Designing a minibinder for a phage integrase SAM-like domain

A lone histidine, just past a loop rich in lysine and arginine, is the most distinctive residue of this site. The target is the N-terminal phage integrase SAM-like domain-containing protein of Ligilactobacillus salivarius, and the binder is a 64-residue, three-helix minibinder. Every structure and outcome here comes from computer prediction, and none is confirmed by experiment.

Target sequence: MSDIKAYTNKKGEKLYKFRIYVGLVDGKSKYVNRAGFRTKTEAKKAYQEVKFSAYQGEYRQESNLDVNLRTFGDLYDFWLKQYKNTVRGSSYYVIKKGLDKNVYPYLKNKQLKSITLIDCQNLINRLLKTNPGNYVILSVYTKKILQYAVTLKLISENPMNNVIKPRKKRHMEVTIIIAKKS

Starting binder: DDDDIDSEITEAFNSLLWELLDKAVDENDDELLDKAMRFSFAFRNSDDPGAIFRELFSFLEEVQ

Computed backbone of the complex, before any changes:
Amino acid sequence: MSDIKAYTNKKGEKLYKFRIYVGLVDGKSKYVNRAGFRTKTEAKKAYQEVKFSAYQGEYRQESNLDVNLRTFGDLYDFWLKQYKNTVRGSSYYVIKKGLDKNVYPYLKNKQLKSITLIDCQNLINRLLKTNPGNYVILSVYTKKILQYAVTLKLISENPMNNVIKPRKKRHMEVTIIIAKKS
Amino acid sequence: DDDDIDSEITEAFNSLLWELLDKAVDENDDELLDKAMRFSFAFRNSDDPGAIFRELFSFLEEVQ
Repeated sequence: MSDIKAYTNKKGEKLYKFRIYVGLVDGKSKYVNRAGFRTKTEAKKAYQEVKFSAYQGEYRQESNLDVNLRTFGDLYDFWLKQYKNTVRGSSYYVIKKGLDKNVYPYLKNKQLKSITLIDCQNLINRLLKTNPGNYVILSVYTKKILQYAVTLKLISENPMNNVIKPRKKRHMEVTIIIAKKS
Repeated sequence: DDDDIDSEITEAFNSLLWELLDKAVDENDDELLDKAMRFSFAFRNSDDPGAIFRELFSFLEEVQ
């Protein structure tokens, strides 16, 4: 957060940049610098991607993975190790428990490259039926895990991108619903 | 009746929650993701889910 800085280029445009420590290479500190982002959101996304790559040692070992990530289960186990380090312990165990029970058994043996939109929609429909209180969270965390596969270049696109979601409420509809509950 | 209104609020909340969670995932924003999770926990455990729904709605307008 504090590492993303605004600056003005020679054309007077407000842009964003960051510098992040990525580890030691041959005993010397290594940093990654990125600049020229038009929005803070774009810079933040790039920052997180570099931070994740550094955690995996990619800048020391030329962006390779130590594990063979072929199935959803392989990816999930790998993702969990990273996720544990980015969130509070109580949130980690709640999410892990939900995913272990409701998502992992269904997807674990599926090859990442073979997971389809239909597979994802079937999972969501099952979650809605069996765990209606948490199905949104579980669905979107499944998308997050598969987005990680895209980030690692294990698949080219996220099969969760076009799933059918609850109908988006218009501002007017939300205002009416709020008034009814008042 | 009250059951119909509570179902309507829950459906609306889930729609807004998914929108916020999608934004967080698409932008790789772990802080926003954690905030969305906290809204979900608050909604499920609150004596006044409508208040939590209103808070989420207001928050979504802010973050656009």

Each trial makes substitutions in the current lead, initially the starting binder, and is compared with it.

Trial 1. With E11R, L17F, E19L and E27R in place, the target is predicted to be engaged far worse than by the current lead. In the lead's helix 1, Glu11 lies against target Lys169 and Leu17 against Val136, while Glu19 and Glu27 make little or no contact. The variant has no reliable bound structure. Trading acids for arginines plausibly suits this basic surface poorly.

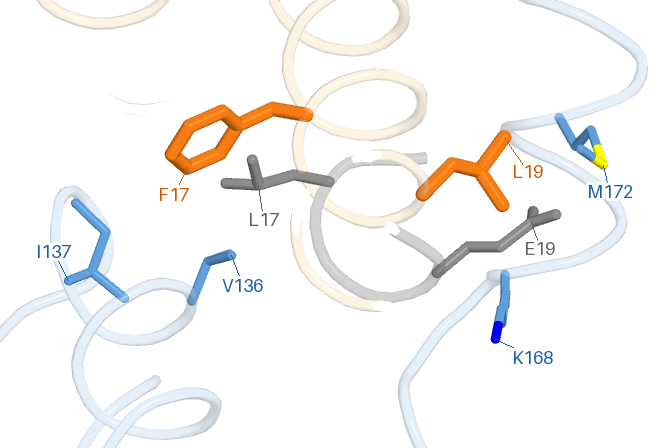
L17F and E19L near target Val136, Ile137 and Lys168, with old side chains gray, new ones orange and target residues blue. Each close-up shows one of several predicted models, with close polar atoms joined by dashes; the text follows the consensus of the predictions, so the two can differ.

Trial 2. According to the model, D34H, R38W and R54I likely diminish binding greatly. Binder Asp34 grazes target Ser91, Arg38 sits near the like-charged Arg88, and Arg54 rests on Ile178. Relieving that repulsion might seem helpful, yet the variant cannot be placed with confidence, and the old contacts do not explain why.

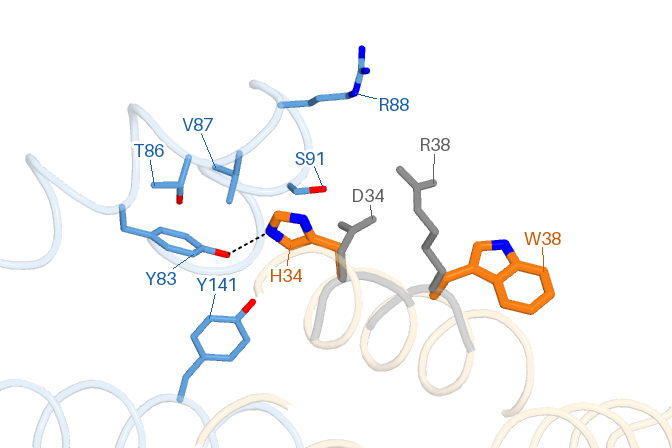
D34H and R38W near target Thr86, Arg88 and Ser91.

Trial 3. For E11D, W18E, D22F and E31D, the computed verdict is strongly detrimental. No dependable complex emerges. Binder Trp18 normally spreads across target Val136, Val140, Pro166 and their neighbours, while Asp22 forms salt bridges with Lys143 and Lys165. The variant puts a charge on the nonpolar patch and a ring beside the lysines, and either mismatch could be responsible.

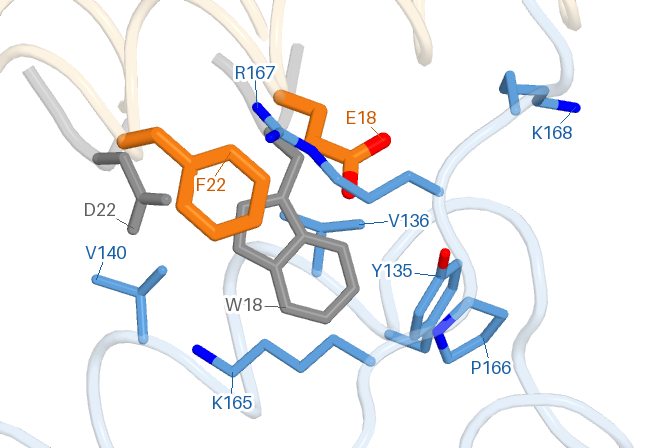
W18E and D22F near target Val136, Val140, Lys165 and Pro166.

Trial 4. As for D6P, E8A, E31A and D34N, this variant is predicted to bind about as well as the current lead, which is retained. The binder shifts, losing the salt bridges from Asp6 to target Lys181 and from Glu8 to Lys180, along with nearby isoleucine contacts. Asn34 only brushes the target, and position 31 stays clear. The grip at the start of helix 1 appears dispensable.

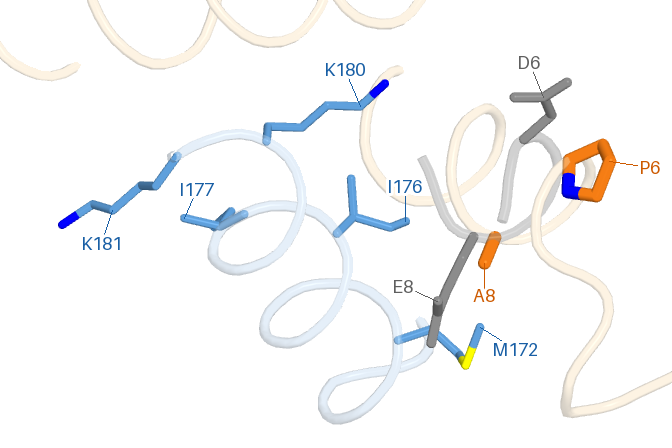
E8A and D6P near target Ile177, Lys180 and Lys181.

Trial 5. Between the current lead and the variant with E11G, N28G, F53Y and F57Y, neither is clearly the better predicted binder, so the lead stays. In helix 3, Tyr53 gains a hydrogen bond to target His171, but Tyr57 loses the contacts Phe57 had with Val174 and Ile178. Gly11 leaves target Lys169, which pairs with binder Glu8 instead, and Gly28 makes no lasting contact. Gains and losses may cancel.

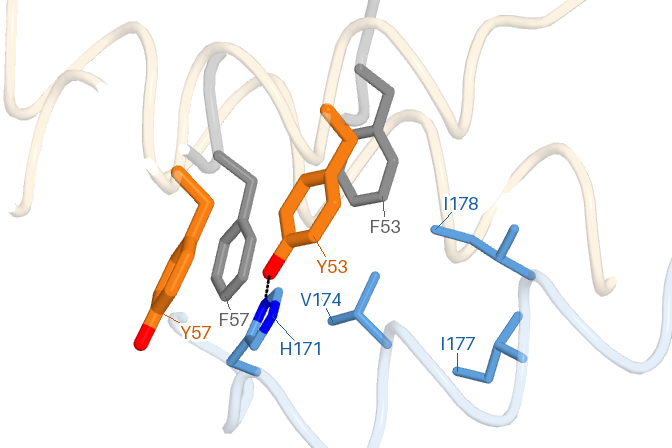
F53Y and F57Y near target His171, Val174 and Ile178.

Trial 6. After N14V, L17R and E19F, the binder is expected to bind far more loosely. Binder Asn14 and Leu17 both lie against target Val136, and Glu19 skims Lys168. The variant finds no credible placement. Arginine beside a nonpolar valine is a reasonable suspect, though the other substitutions cannot be cleared.

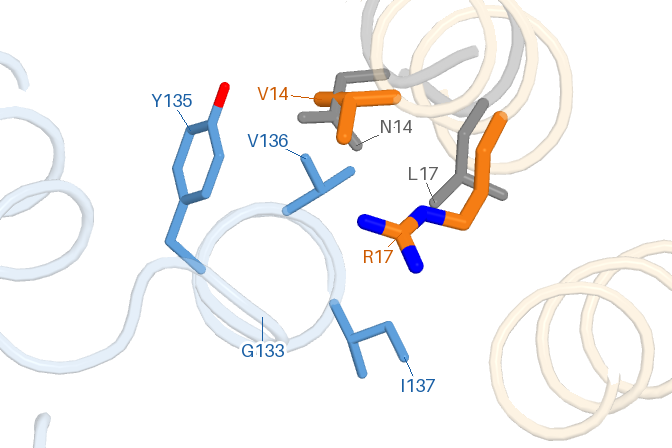
N14V and L17R near target Tyr135, Val136 and Ile137.

Trial 7. With N14H, S15Y, D22E and R44N in place, the target is predicted to be engaged better, and this variant becomes the current lead. Binder His14 adds target Tyr135 to the Val136 contact. Tyr15 lies along Lys168, replacing serine's hydrogen bond to the Arg167 backbone. Glu22 keeps the lysine salt bridges and reaches Val140, while Asn44 keeps the Asn134 hydrogen bond and adds one to the Gly133 backbone. Broader ring contacts and one less positive charge may help, but the binder also shifts, and credit cannot be divided.

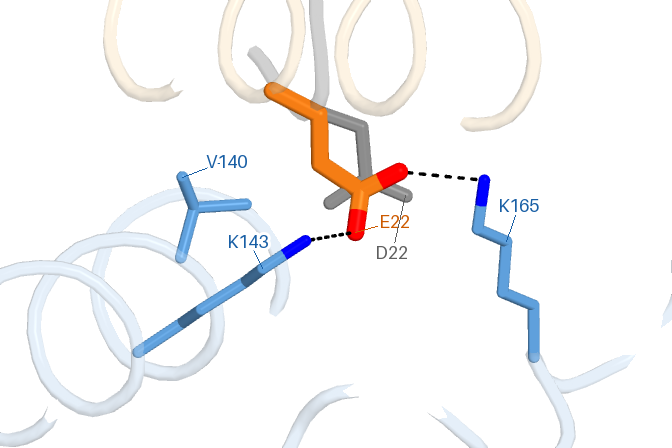
D22E near target Val140, Lys143 and Lys165.

Trial 8. The model suggests that I9Q, E11D and L33V diminish binding. Binder Gln9 loses isoleucine's contact with target Ala179, and Asp11 touches His171 in place of glutamate's salt bridge to Arg167. In helix 2, Leu33 lies against target Tyr141 and Lys144, whereas Val33 scarcely reaches Tyr141. Shorter side chains at 11 and 33 may simply fall short of their partners.

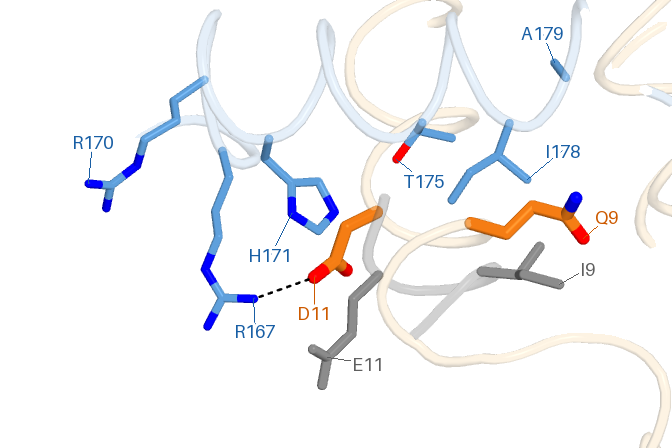
E11D and I9Q near target Arg167, His171 and Ala179.

Trial 9. For M37L alone, the computed verdict is beneficial, and the variant becomes the current lead. In helix 2, methionine touches target Ile95 and Tyr141, whereas leucine settles against Ile137. This gain belongs to a single substitution. Leucine is branched and less flexible than methionine, and probably fits this nonpolar patch more snugly.

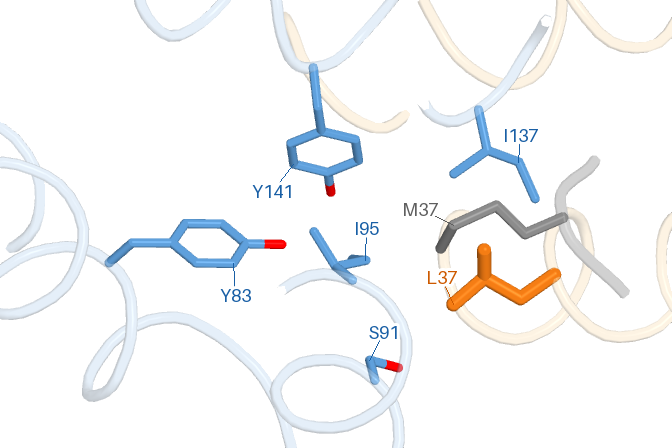
M37L near target Ile95, Ile137 and Tyr141.

Trial 10. As for L21A, G50A and F53Y, this variant is predicted to bind more tightly, and all three are carried forward. Binder Ala21 keeps target Val140 but releases Val136 and Ile137. Ala50 gains Ile178 and may steady helix 3, since alanine favors helices more than glycine does. Tyr53 moves from target Met172, Thr175 and Ile176 to His171, Val174 and Ile178, hydrogen bonding to the histidine. That bond also appears in trial 5 without a net gain, so it may need the right surroundings.

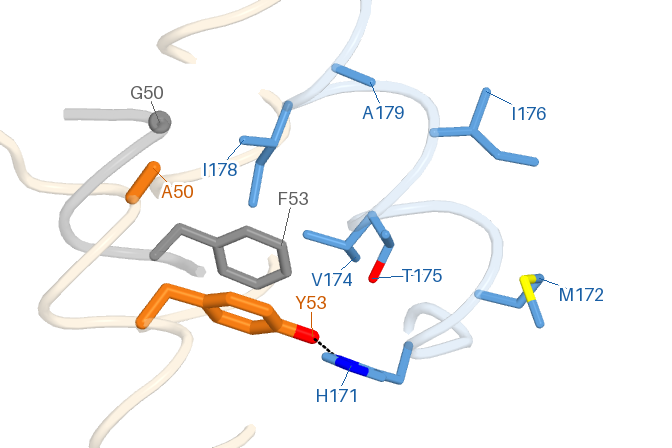
F53Y and G50A near target His171, Val174 and Ile178.

Trial 11. Between the current lead and the variant with H14V, Y15W, A36R and A50N, the better predicted binder is the lead, by a wide margin. The variant yields no trustworthy complex. In the lead, His14 and Tyr15 flank target Pro166, Ala50 touches Ile178, and Ala36 grazes Ile137. Reshaping the rings could spoil the fit, as could larger polar groups beside the isoleucines.

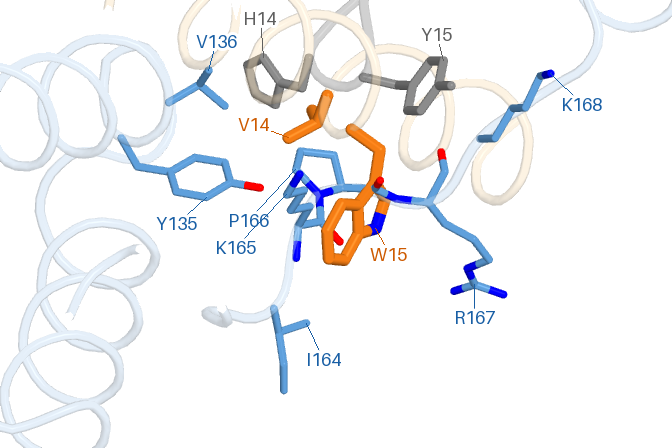
H14V and Y15W, laid onto the earlier design's pose, near target Tyr135, Pro166 and Lys168.

Trial 12. After H14N, D26L, D30P and L37V, the binder is predicted to bind more loosely. Binder Asn14 loses target Tyr135, Leu26 loses the Lys143 salt bridge, and Val37 loses Ser91. Pro30 gives up aspartate's hydrogen bond to target Thr86 and its salt bridge to Lys144. Removing acids that face lysines is a plausible cost, though every substituted position sheds something.

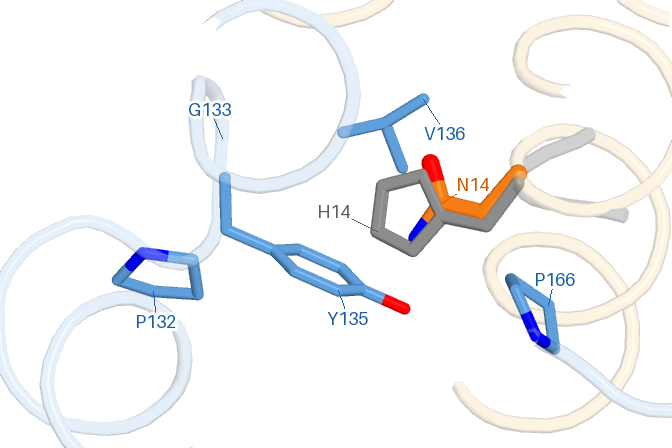
H14N near target Tyr135, Val136 and Pro166.

Trial 13. With A21R, E22K, D30L and D34T in place, the target is predicted to be engaged far worse, and no convincing complex forms. Binder Lys22 would confront target Lys143 and Lys165, and Arg21 would crowd Val140. Leu30 cannot reproduce aspartate's polar bonds, and the hydrogen bond from Asp34 to target Ser91 is at risk. Charge repulsion is a likely contributor.

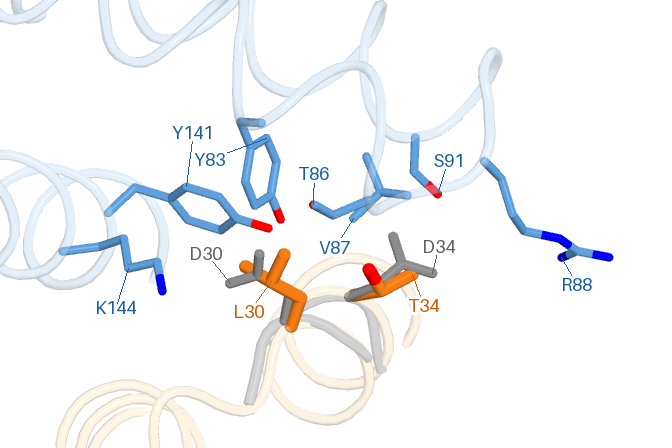
D30L and D34T, laid onto the earlier design's pose, near target Thr86, Ser91 and Lys144.

Trial 14. By the model's account, E8N, L33Q and L37F likely diminish binding. Binder Asn8 trades the salt bridge with target Lys169 for a hydrogen bond to Arg170. Gln33 keeps leucine's neighbours, Tyr141 and Lys144, but is more polar. Phe37 gains target Val94 and loses Ile137. Leucine may have the best size and shape here, although neither valine nor phenylalanine is tested alone.

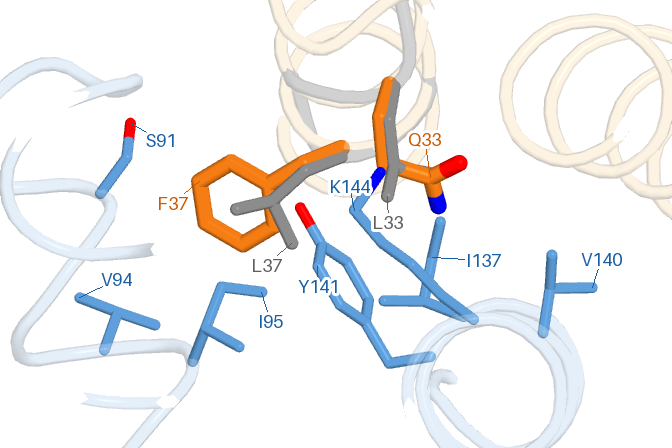
L37F and L33Q near target Val94, Ile95, Ile137 and Tyr141.

Trial 15. For E11K, A36E and F57V, the computed verdict is strongly detrimental. Binder Lys11 loses glutamate's salt bridge with target Lys169, Glu36 presses a charge against the nonpolar Ile137, and Val57 hardly reaches His171, where phenylalanine rested. Binder Trp18 also loses target Val140. Evidently a new contact need not help if its chemistry is mismatched.

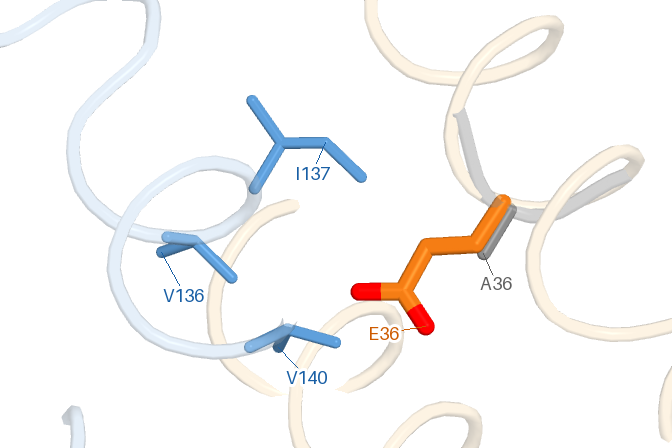
A36E near target Val136, Ile137 and Val140, with the old binder laid onto the new pose.

Trial 16. As for E22D, this variant is predicted to bind much like the current lead, which keeps Glu22. Either acid forms salt bridges with target Lys143 and Lys165, although binder Val25 and Asp26 lose hold of Lys143 in the variant. Charge seems to matter more than length here, suggesting that the gain in trial 7 comes mainly from its other substitutions.

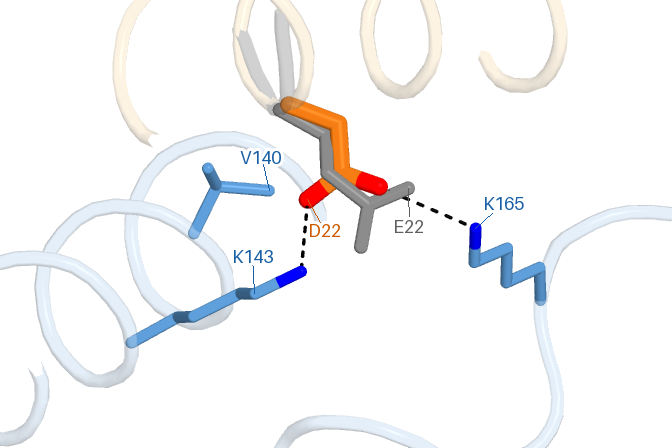
E22D near target Lys143 and Lys165, with the old binder laid onto the new pose.

Trial 17. Between the current lead and the variant with I5E, E8I and S40N, neither is clearly the better predicted binder, and the lead stays. Binder Glu5 and Ile8 keep target Ile177 but lose Lys181 and Lys169, respectively. Asn40 stays against Ile137 and adds a hydrogen bond to Asn134. As in trial 4, the start of helix 1 appears tolerant.

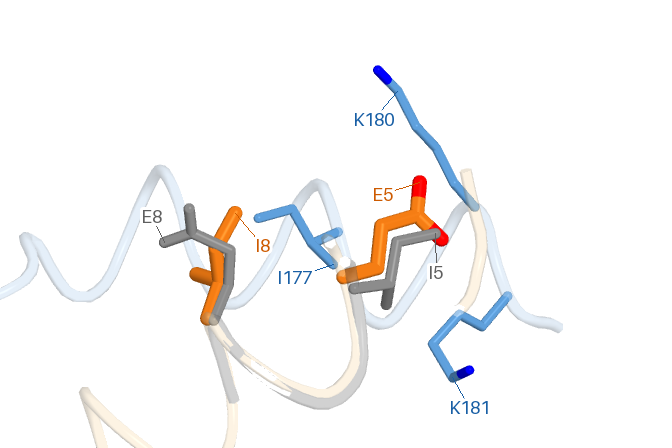
I5E and E8I near target Ile177 and Lys181, with the old binder laid onto the new pose.

The best design overall comes from trial 10 and carries N14H, S15Y, L21A, D22E, M37L, R44N, G50A and F53Y. It is predicted to bind far better than the starting binder, with a confidently modelled interface.

Final binder: DDDDIDSEITEAFHYLLWELAEKAVDENDDELLDKALRFSFAFNNSDDPAAIYRELFSFLEEVQ

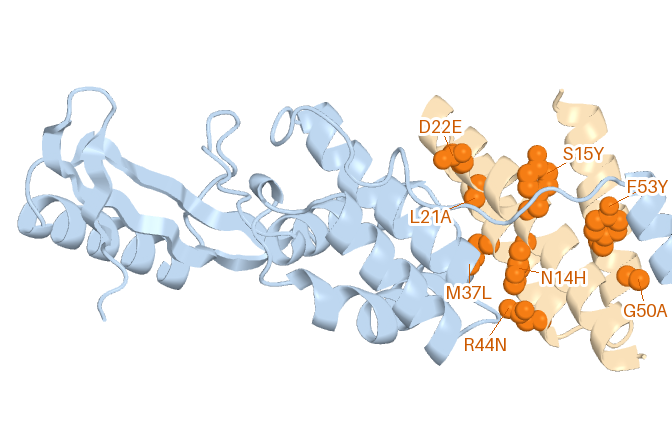
The whole final complex, with the target pale blue, the binder pale orange and the side chains that differ from the start as orange spheres.

The predictions favor a nonpolar centre edged with acids. Binder Trp18 covers target Val136, Val140 and Pro166, supported by Leu17, a small Ala21 and rings at 14 and 15. Leucines at 33 and 37 suit the surface around target Tyr141, Ile95 and Ile137, with the clearest evidence at 37. Acids at binder positions 11, 22, 26 and 30 meet target Lys169, Lys165, Lys143 and Lys144, and either acid serves at 22. Binder Asn44 supplies hydrogen bonds to target Gly133 and Asn134, while Ala50, Tyr53 and Phe57 cover the stretch from His171 to Ile178. The start of helix 1 allows more freedom.

The predictions disfavor positive charges facing the target's lysines, charged groups against its valines and isoleucines, and smaller replacements for the leucines of helix 2. Most of these lessons come from grouped substitutions, so they remain inferences about individual positions.